# Mutating a minibinder against Methanolobus acylphosphatase

Target, acylphosphatase from Methanolobus: MQDVNTNAEAHASATILVSGRVQGVYFRKFTVDNATELGLTGFAKNLPDGRVEVVAEGKRADIEKLLGLLGEGPSHAAVKDLDVNWSSYSGKFTDFRIHR

Starting minibinder, 77 residues: MKNKKLNFFQKIKNLIFLLKKLKIYGEEDIDLTPIFQSYFQLKDQAESKEEKKLKKIFLEQYFEVVEQREERNKKKQ

The predicted pose of the binder on its target:
Amino acid sequence: MQDVNTNAEAHASATILVSGRVQGVYFRKFTVDNATELGLTGFAKNLPDGRVEVVAEGKRADIEKLLGLLGEGPSHAAVKDLDVNWSSYSGKFTDFRIHR
Amino acid sequence: MKNKKLNFFQKIKNLIFLLKKLKIYGEEDIDLTPIFQSYFQLKDQAESKEEKKLKKIFLEQYFEVVEQREERNKKKQ
Repeated sequence: MQDVNTNAEAHASATILVSGRVQGVYFRKFTVDNATELGLTGFAKNLPDGRVEVVAEGKRADIEKLLGLLGEGPSHAAVKDLDVNWSSYSGKFTDFRIHR
Repeated sequence: MKNKKLNFFQKIKNLIFLLKKLKIYGEEDIDLTPIFQSYFQLKDQAESKEEKKLKKIFLEQYFEVVEQREERNKKKQ
């Protein structure tokens, strides 16, 4: 069993603010599909300012993989920036969903 | 005030080099987020075929590092 000292194996939380042409291009569905396959929990939400907020919890390495996928986005998305804030794993999510 | 005009090539090559080192040494404690965010500061500057090729190489290296970390986690779990 591994404790929280190993960053890649540690469970973490990340709030990711995605800027660019990221709404109305299936970005949230893309995020949910990839995060679910990675075993992550959390949500993807369209913000009123045009960004997408992604909250992802799980193993740090899996969240790092999600970051790479979000940076590419689905084919019609154009990601300009990713603002990532790491925090402690909360454990409050049971799945990964689109937040309305 | 003698900065090189072609900072893009040097900066993205440095990021690629760092990722290659992380793959070789298996450094799991190094935060990939600043590396990926630095790439985002640069990616829209790439217009030529050569510049776009470096973007592709960066992404390939980034995903290889992440996949290496993911594989190591599965073996330990």

The target site comprised helical residues from Arg60 to Glu72 and strand residues from Ala78 to Trp86. All structures and binding outcomes here were predicted in silico, not measured.

Each design added two binder mutations to the parent sequence, the best so far, and replaced it only if predicted to bind better. The starting binder had no reliable pose on the target.

## p.Phe36Lys and p.Phe63Asn

The p.Phe36Lys and p.Phe63Asn changes hurt predicted binding. Aromatic side chains in binder helices 2 and 3 became polar, but neither version docked convincingly, so contacts offered no explanation.

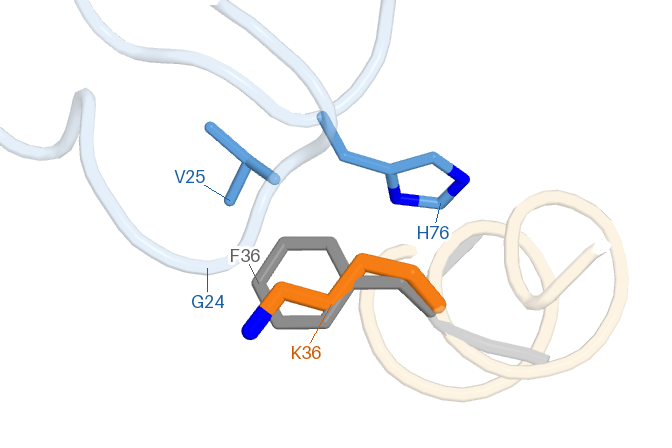
p.Phe36Lys near target Gly24, Val25 and His76, with the old binder overlaid on the new pose (old side chain gray, new orange, target blue). Only one of the repeated predictions is pictured each time, with dashes for its possible hydrogen bonds; the description keeps to bonds found in a majority of the models.

## p.Gln37Met and p.Phe63Val

With p.Gln37Met and p.Phe63Val, modelled binding appeared diminished. Helix 2 lost a polar amide and helix 3 a ring, but the pose remained too uncertain to interpret.

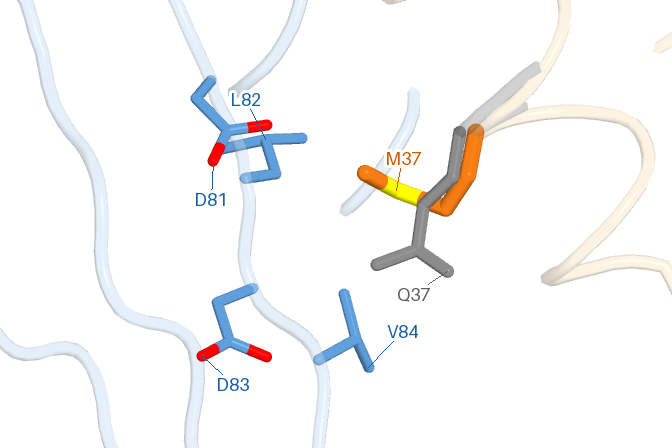
p.Gln37Met with target Asp81, Leu82, Asp83 and Val84.

## p.Ile30Glu and p.Phe40Val

Together, p.Ile30Glu and p.Phe40Val rendered the binder far stickier in the prediction, and this became the parent sequence. A well-defined pose emerged, with Val40 in helix 2 resting against target Val79, Lys80, Asp81 and Leu82. Glu30, in a loop, made no lasting contact. A compact side chain may have let the helix settle against the strand, although neither mutation was tested alone.

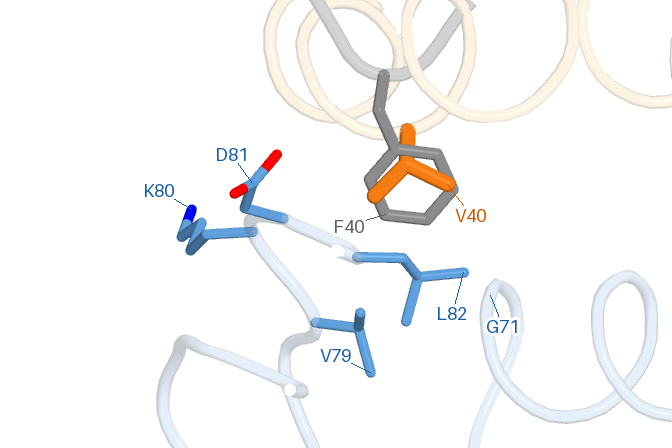
p.Phe40Val with target Gly71 and Val79 through Leu82.

## p.Gln41Arg and p.Asp44Tyr

Introducing p.Gln41Arg and p.Asp44Tyr was predicted to weaken binding greatly. Arg41 turned a hydrogen bond with target Asp81 into a salt bridge. Tyr44 lay against target Ala78, Val79 and Lys80, where aspartate had only grazed the latter two.

Elsewhere, binder Lys43 switched its backbone hydrogen bond from target Val79 to Gly71, while binder Tyr62 and Phe63 lost packing on target Gly68 and Leu69, respectively. Local gains may have come at the expense of helix 3.

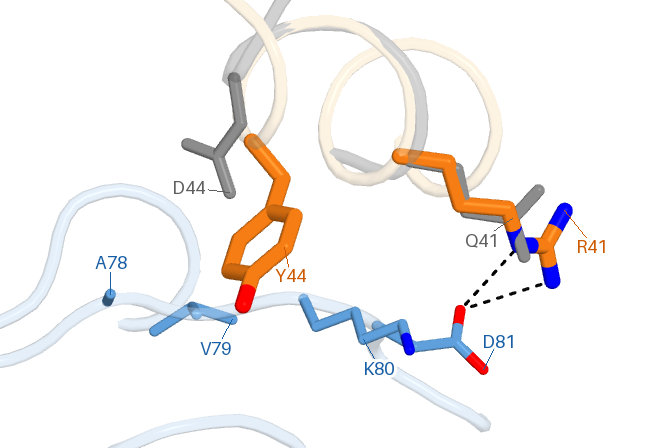
p.Asp44Tyr and p.Gln41Arg with target Ala78 through Asp81.

## p.Phe17Tyr and p.Asp44Tyr

The p.Phe17Tyr and p.Asp44Tyr changes hurt computed binding. Position 17, in helix 1, stayed off the interface, and Tyr44 again covered target Ala78 through Lys80. Binder Lys43 gained a hydrogen bond to the target's Gly71 backbone, and binder Asn73 reached target Glu9. These added contacts did not explain the decline.

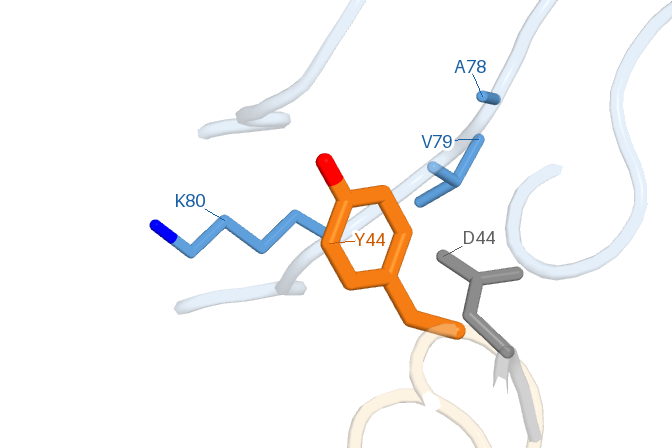
p.Asp44Tyr with target Ala78, Val79 and Lys80.

## p.Leu59Ala and p.Phe63Tyr

In the presence of p.Leu59Ala and p.Phe63Tyr, predicted binding was diminished. Shortening Leu59 removed its contact with target Glu72. Phe63 had packed against target Lys65, Gly68 and Leu69; tyrosine kept only the Gly68 packing and hydrogen-bonded to the Gly68 and Leu69 backbone. Those bonds apparently did not repay the packing lost along helix 3.

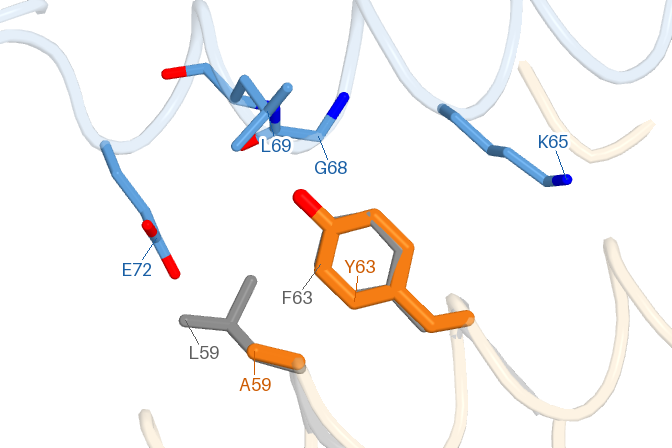
p.Phe63Tyr and p.Leu59Ala with target Lys65, Gly68, Leu69 and Glu72.

## p.Tyr39Ile and p.Leu59Ala

Combined, p.Tyr39Ile and p.Leu59Ala left the modelled binder far less sticky, with no dependable pose. Tyr39 had brushed target Glu72 and Leu59 had leaned on it, so shrinking both may have removed support at that end of the target helix.

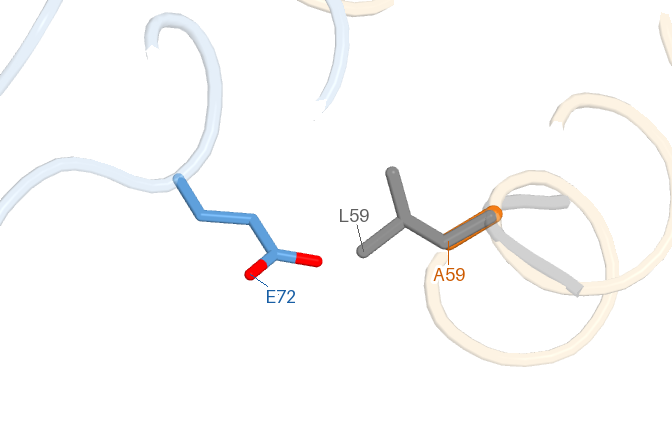
p.Leu59Ala with target Glu72.

## p.Leu32Arg and p.Lys43Glu

Adding p.Leu32Arg and p.Lys43Glu was expected to weaken binding sharply, and docking became uncertain. Leu32 had only skimmed target Glu64, whereas Lys43 had hydrogen-bonded to the target's Val79 backbone. Glutamate cannot donate that bond and brings negative charge to an acid-rich site, a plausible but unisolated cause.

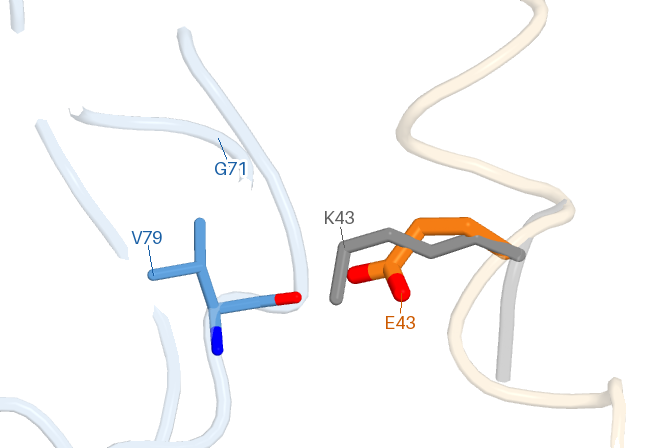
p.Lys43Glu, overlaid on the earlier pose, with target Gly71 and Val79.

## p.Phe36Tyr and p.Lys49Glu

The p.Phe36Tyr and p.Lys49Glu changes badly hurt predicted binding, leaving no clear pose. Lys49 had made no stable target contact, but Phe36 had nestled among target Leu67, Gly68, Gly71 and Leu82. Glycines let a ring approach a helix closely, perhaps leaving no room for a hydroxyl.

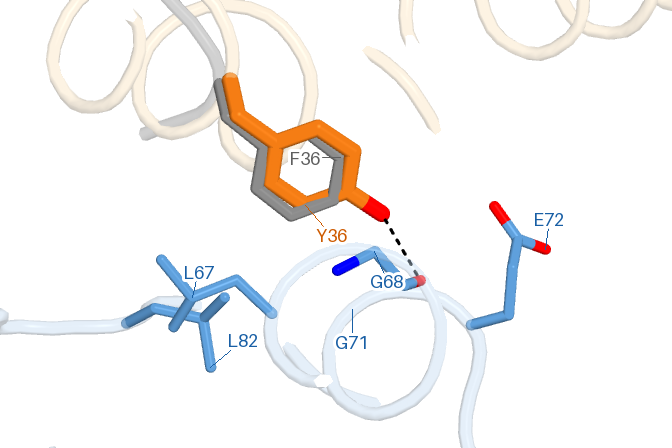
p.Phe36Tyr with target Leu67, Gly68, Gly71, Glu72 and Leu82.

## p.Phe36Tyr and p.Phe63Gly

With p.Phe36Tyr and p.Phe63Gly, computed binding appeared greatly diminished, and the pose was again unresolved. Besides placing a hydroxyl at the same nonpolar patch, this design removed the ring covering target Lys65, Gly68 and Leu69. Glycine also tends to destabilize helices, so either mutation could have been responsible.

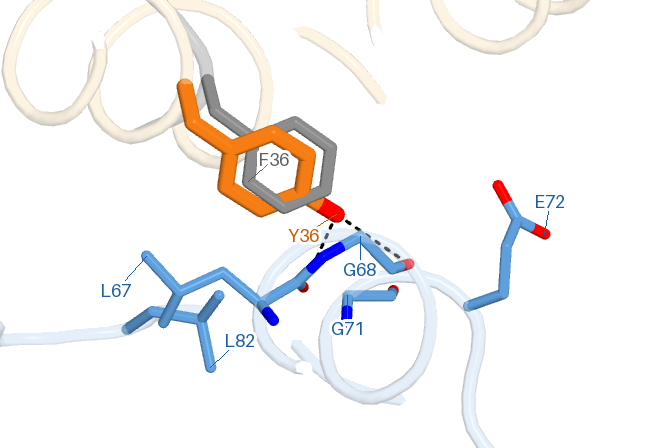
p.Phe36Tyr beside target Leu67, Gly68, Gly71, Glu72 and Leu82.

## p.Asp31Glu and p.Phe36Trp

Pairing p.Asp31Glu with p.Phe36Trp rendered the binder much less sticky in the model, with no trustworthy pose. Loop residue Asp31 had lightly touched target Arg60 and Trp86. Tryptophan may have overfilled the space between target Leu67 and Leu82, though the longer acid could also have contributed.

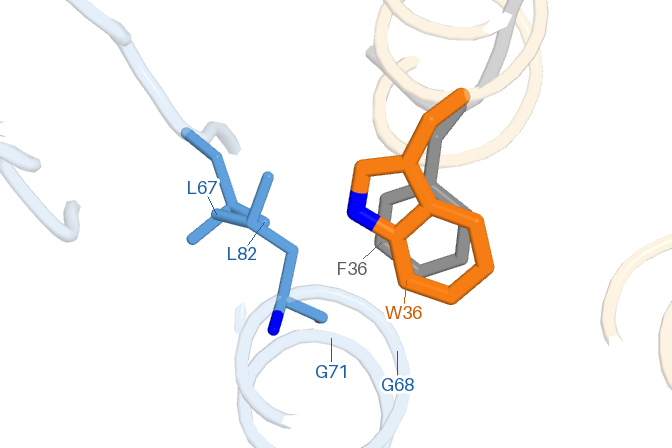
p.Phe36Trp, overlaid on the earlier pose, with target Leu67, Gly68, Gly71 and Leu82.

## p.Asp44Tyr and p.Lys55Ala

Introducing p.Asp44Tyr and p.Lys55Ala improved predicted binding, and both were carried forward. Tyr44 again replaced a glancing contact with packing across target Ala78, Val79 and Lys80, while binder Lys43 lost its hydrogen bond to target Val79. Position 55 had no persistent target contact either way.

Alanine may have stabilized helix 3. Since Tyr44 had made the same contacts in two poorer designs, its packing alone could not explain the gain.

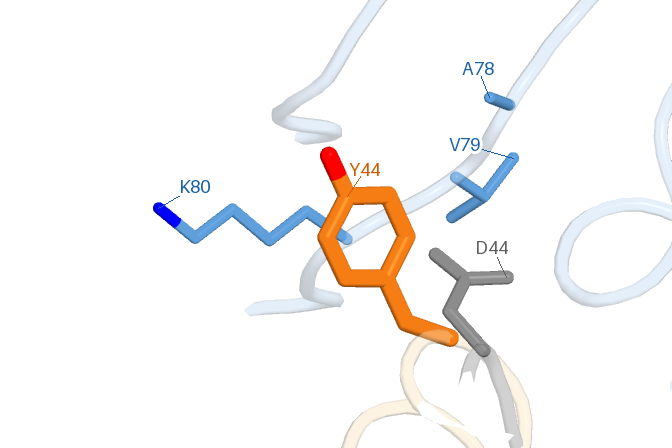
p.Asp44Tyr with target Ala78, Val79 and Lys80.

## p.Leu32Arg and p.Glu70Met

The p.Leu32Arg and p.Glu70Met changes hurt modelled binding. Arg32 formed a salt bridge with target Glu64. Met70 kept contact with target Ala61 and escaped the like charge of target Asp62, but traded a salt bridge with target Lys65 for packing.

Binder Glu67 took over that bridge, while binder Val66 lost contact with target Ala61. The new charge pairs apparently did not offset this rearrangement.

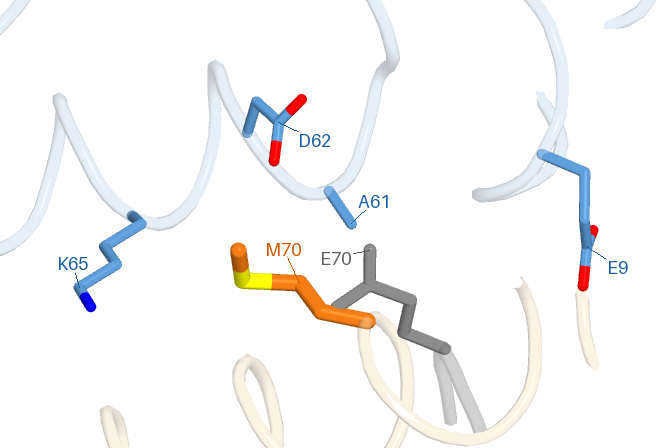
p.Glu70Met with target Glu9, Ala61, Asp62 and Lys65.

## p.Ile24Lys and p.Gln41Arg

With p.Ile24Lys and p.Gln41Arg, predicted binding appeared enhanced, giving a new parent sequence. Position 24, in helix 1, remained away from the target. Arg41 replaced glutamine's hydrogen bond to target Asp81 with a salt bridge, and binder Gln37 gained packing on target Val84.

This time Arg41 and Tyr44 coexisted without helix 3 losing contacts. The charge pair probably helped, but its value seemed to depend on the surrounding sequence.

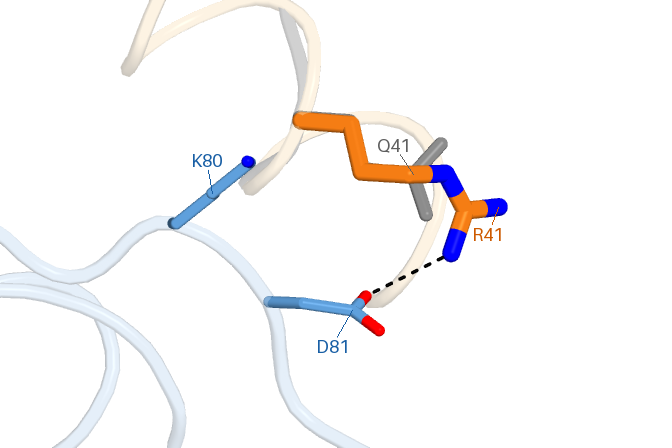
p.Gln41Arg with target Lys80 and Asp81.

## p.Tyr62Gln and p.Glu70Ala

Together, p.Tyr62Gln and p.Glu70Ala made the binder far less sticky in the calculation. Gln62 preserved the hydrogen bond to the target's Glu64 backbone but lost the ring's packing on Glu64 and Gly68. Ala70 gave up the bridge to target Lys65 and merely grazed target Ala8, Glu9 and Ala61. Binder Gln37 also lost its packing on target Val84. Keeping the hydrogen bond was apparently insufficient amid these losses.

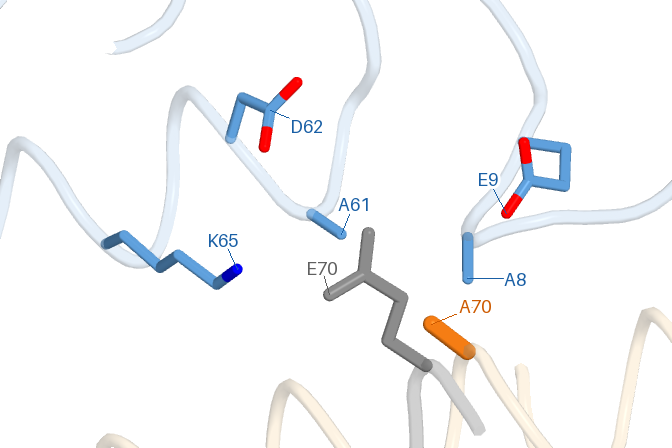
p.Glu70Ala with target Ala8, Glu9, Ala61, Asp62 and Lys65.

## p.Asp31Glu and p.Arg41Tyr

Adding p.Asp31Glu and p.Arg41Tyr was predicted to weaken binding severely, and no reliable pose remained. In the parent sequence, Asp31 paired with target Arg60, close to the like-charged Glu64, and Arg41 paired with target Asp81. Tyrosine could not retain its salt bridge, and glutamate's extra length may have disturbed the other.

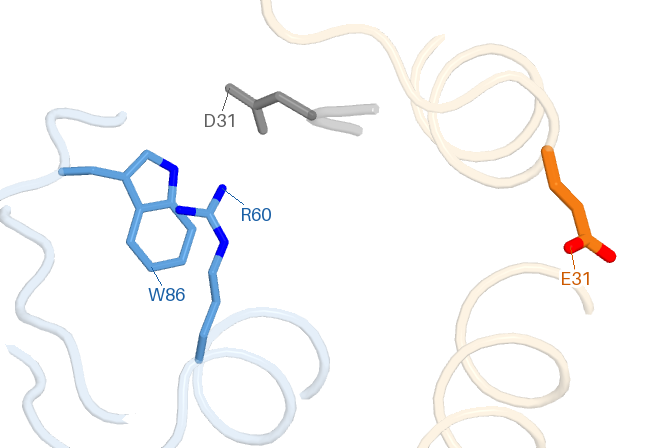
p.Asp31Glu, overlaid on the earlier pose, with target Arg60 and Trp86.

## p.Phe36Thr and p.Tyr44Ile

The p.Phe36Thr and p.Tyr44Ile changes hurt predicted binding. Of the rings' former target partners, Thr36 retained only Leu67 and Ile44 only Ala78, and binder Gln37 lost packing on target Val84. Binder Val40 gained target Gly71 and Lys80, and binder Lys43 reached target Glu72, but these contacts seemingly could not replace two broad aromatic surfaces.

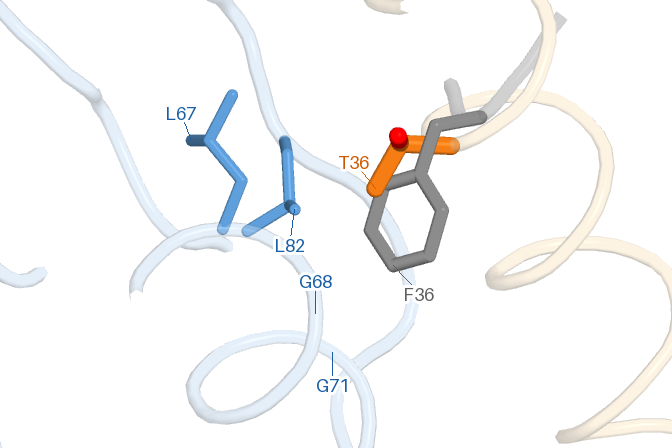
p.Phe36Thr with target Leu67, Gly68, Gly71 and Leu82.

## p.Phe63Trp and p.Glu70Lys

In the presence of p.Phe63Trp and p.Glu70Lys, modelled binding appeared diminished. Trp63 covered the same target residues as phenylalanine. Lys70 lost the packing on target Ala61 and put a like charge beside target Lys65, making it the likelier cause. Binder Glu67 bridged to that lysine instead, and the binder's Asp29 backbone hydrogen-bonded to target Thr6, without making up the difference.

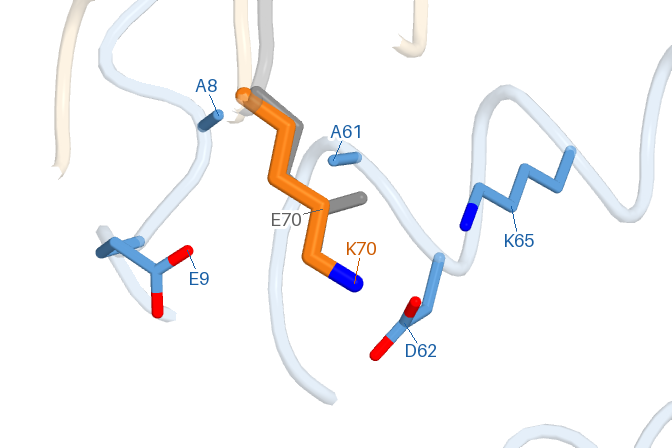
p.Glu70Lys with target Ala8, Glu9, Ala61, Asp62 and Lys65.

## The resulting binder

The best design carried p.Ile24Lys, p.Ile30Glu, p.Phe40Val, p.Gln41Arg, p.Asp44Tyr and p.Lys55Ala. It was predicted to bind far better than the start, with a well-defined interface.

Final sequence: MKNKKLNFFQKIKNLIFLLKKLKKYGEEDEDLTPIFQSYVRLKYQAESKEEKKLAKIFLEQYFEVVEQREERNKKKQ

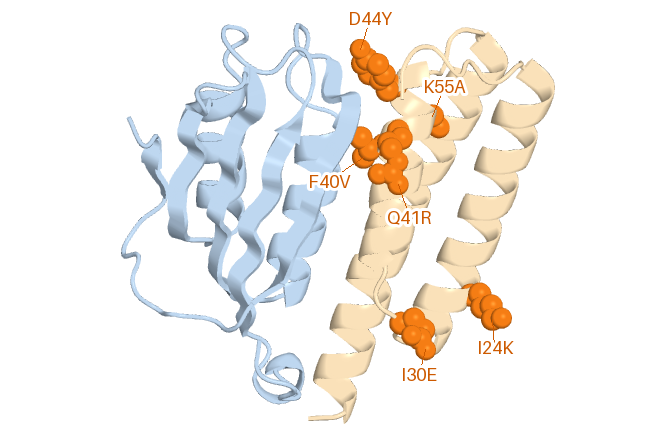
The final complex, with the target pale blue, the binder pale orange and side chains differing from the start as orange spheres.

## What the predictions favored

Along binder helix 2, the predictions favored phenylalanine at 36 against the target's leucine and glycine patch, with compact Val40 and aromatic Tyr44 on the strand. Binder Thr33 and Gln37 added hydrogen bonds to target Trp86 and the Val84 backbone, respectively. Along helix 3, they favored retaining the packing of binder Leu59, Tyr62, Phe63 and Val66 across the target helix.

The preferred charges complemented the target: binder Asp31 faced Arg60, binder Arg41 faced Asp81, and binder Glu70 faced Lys65.

Changes to avoid were larger or more polar residues at binder position 36, smaller ones at 59, 62 or 63, glutamate at 31 or 43, and loss of the acid at 70. Because mutations always came in pairs, these preferences remained inferences, and an added contact never guaranteed better predicted binding.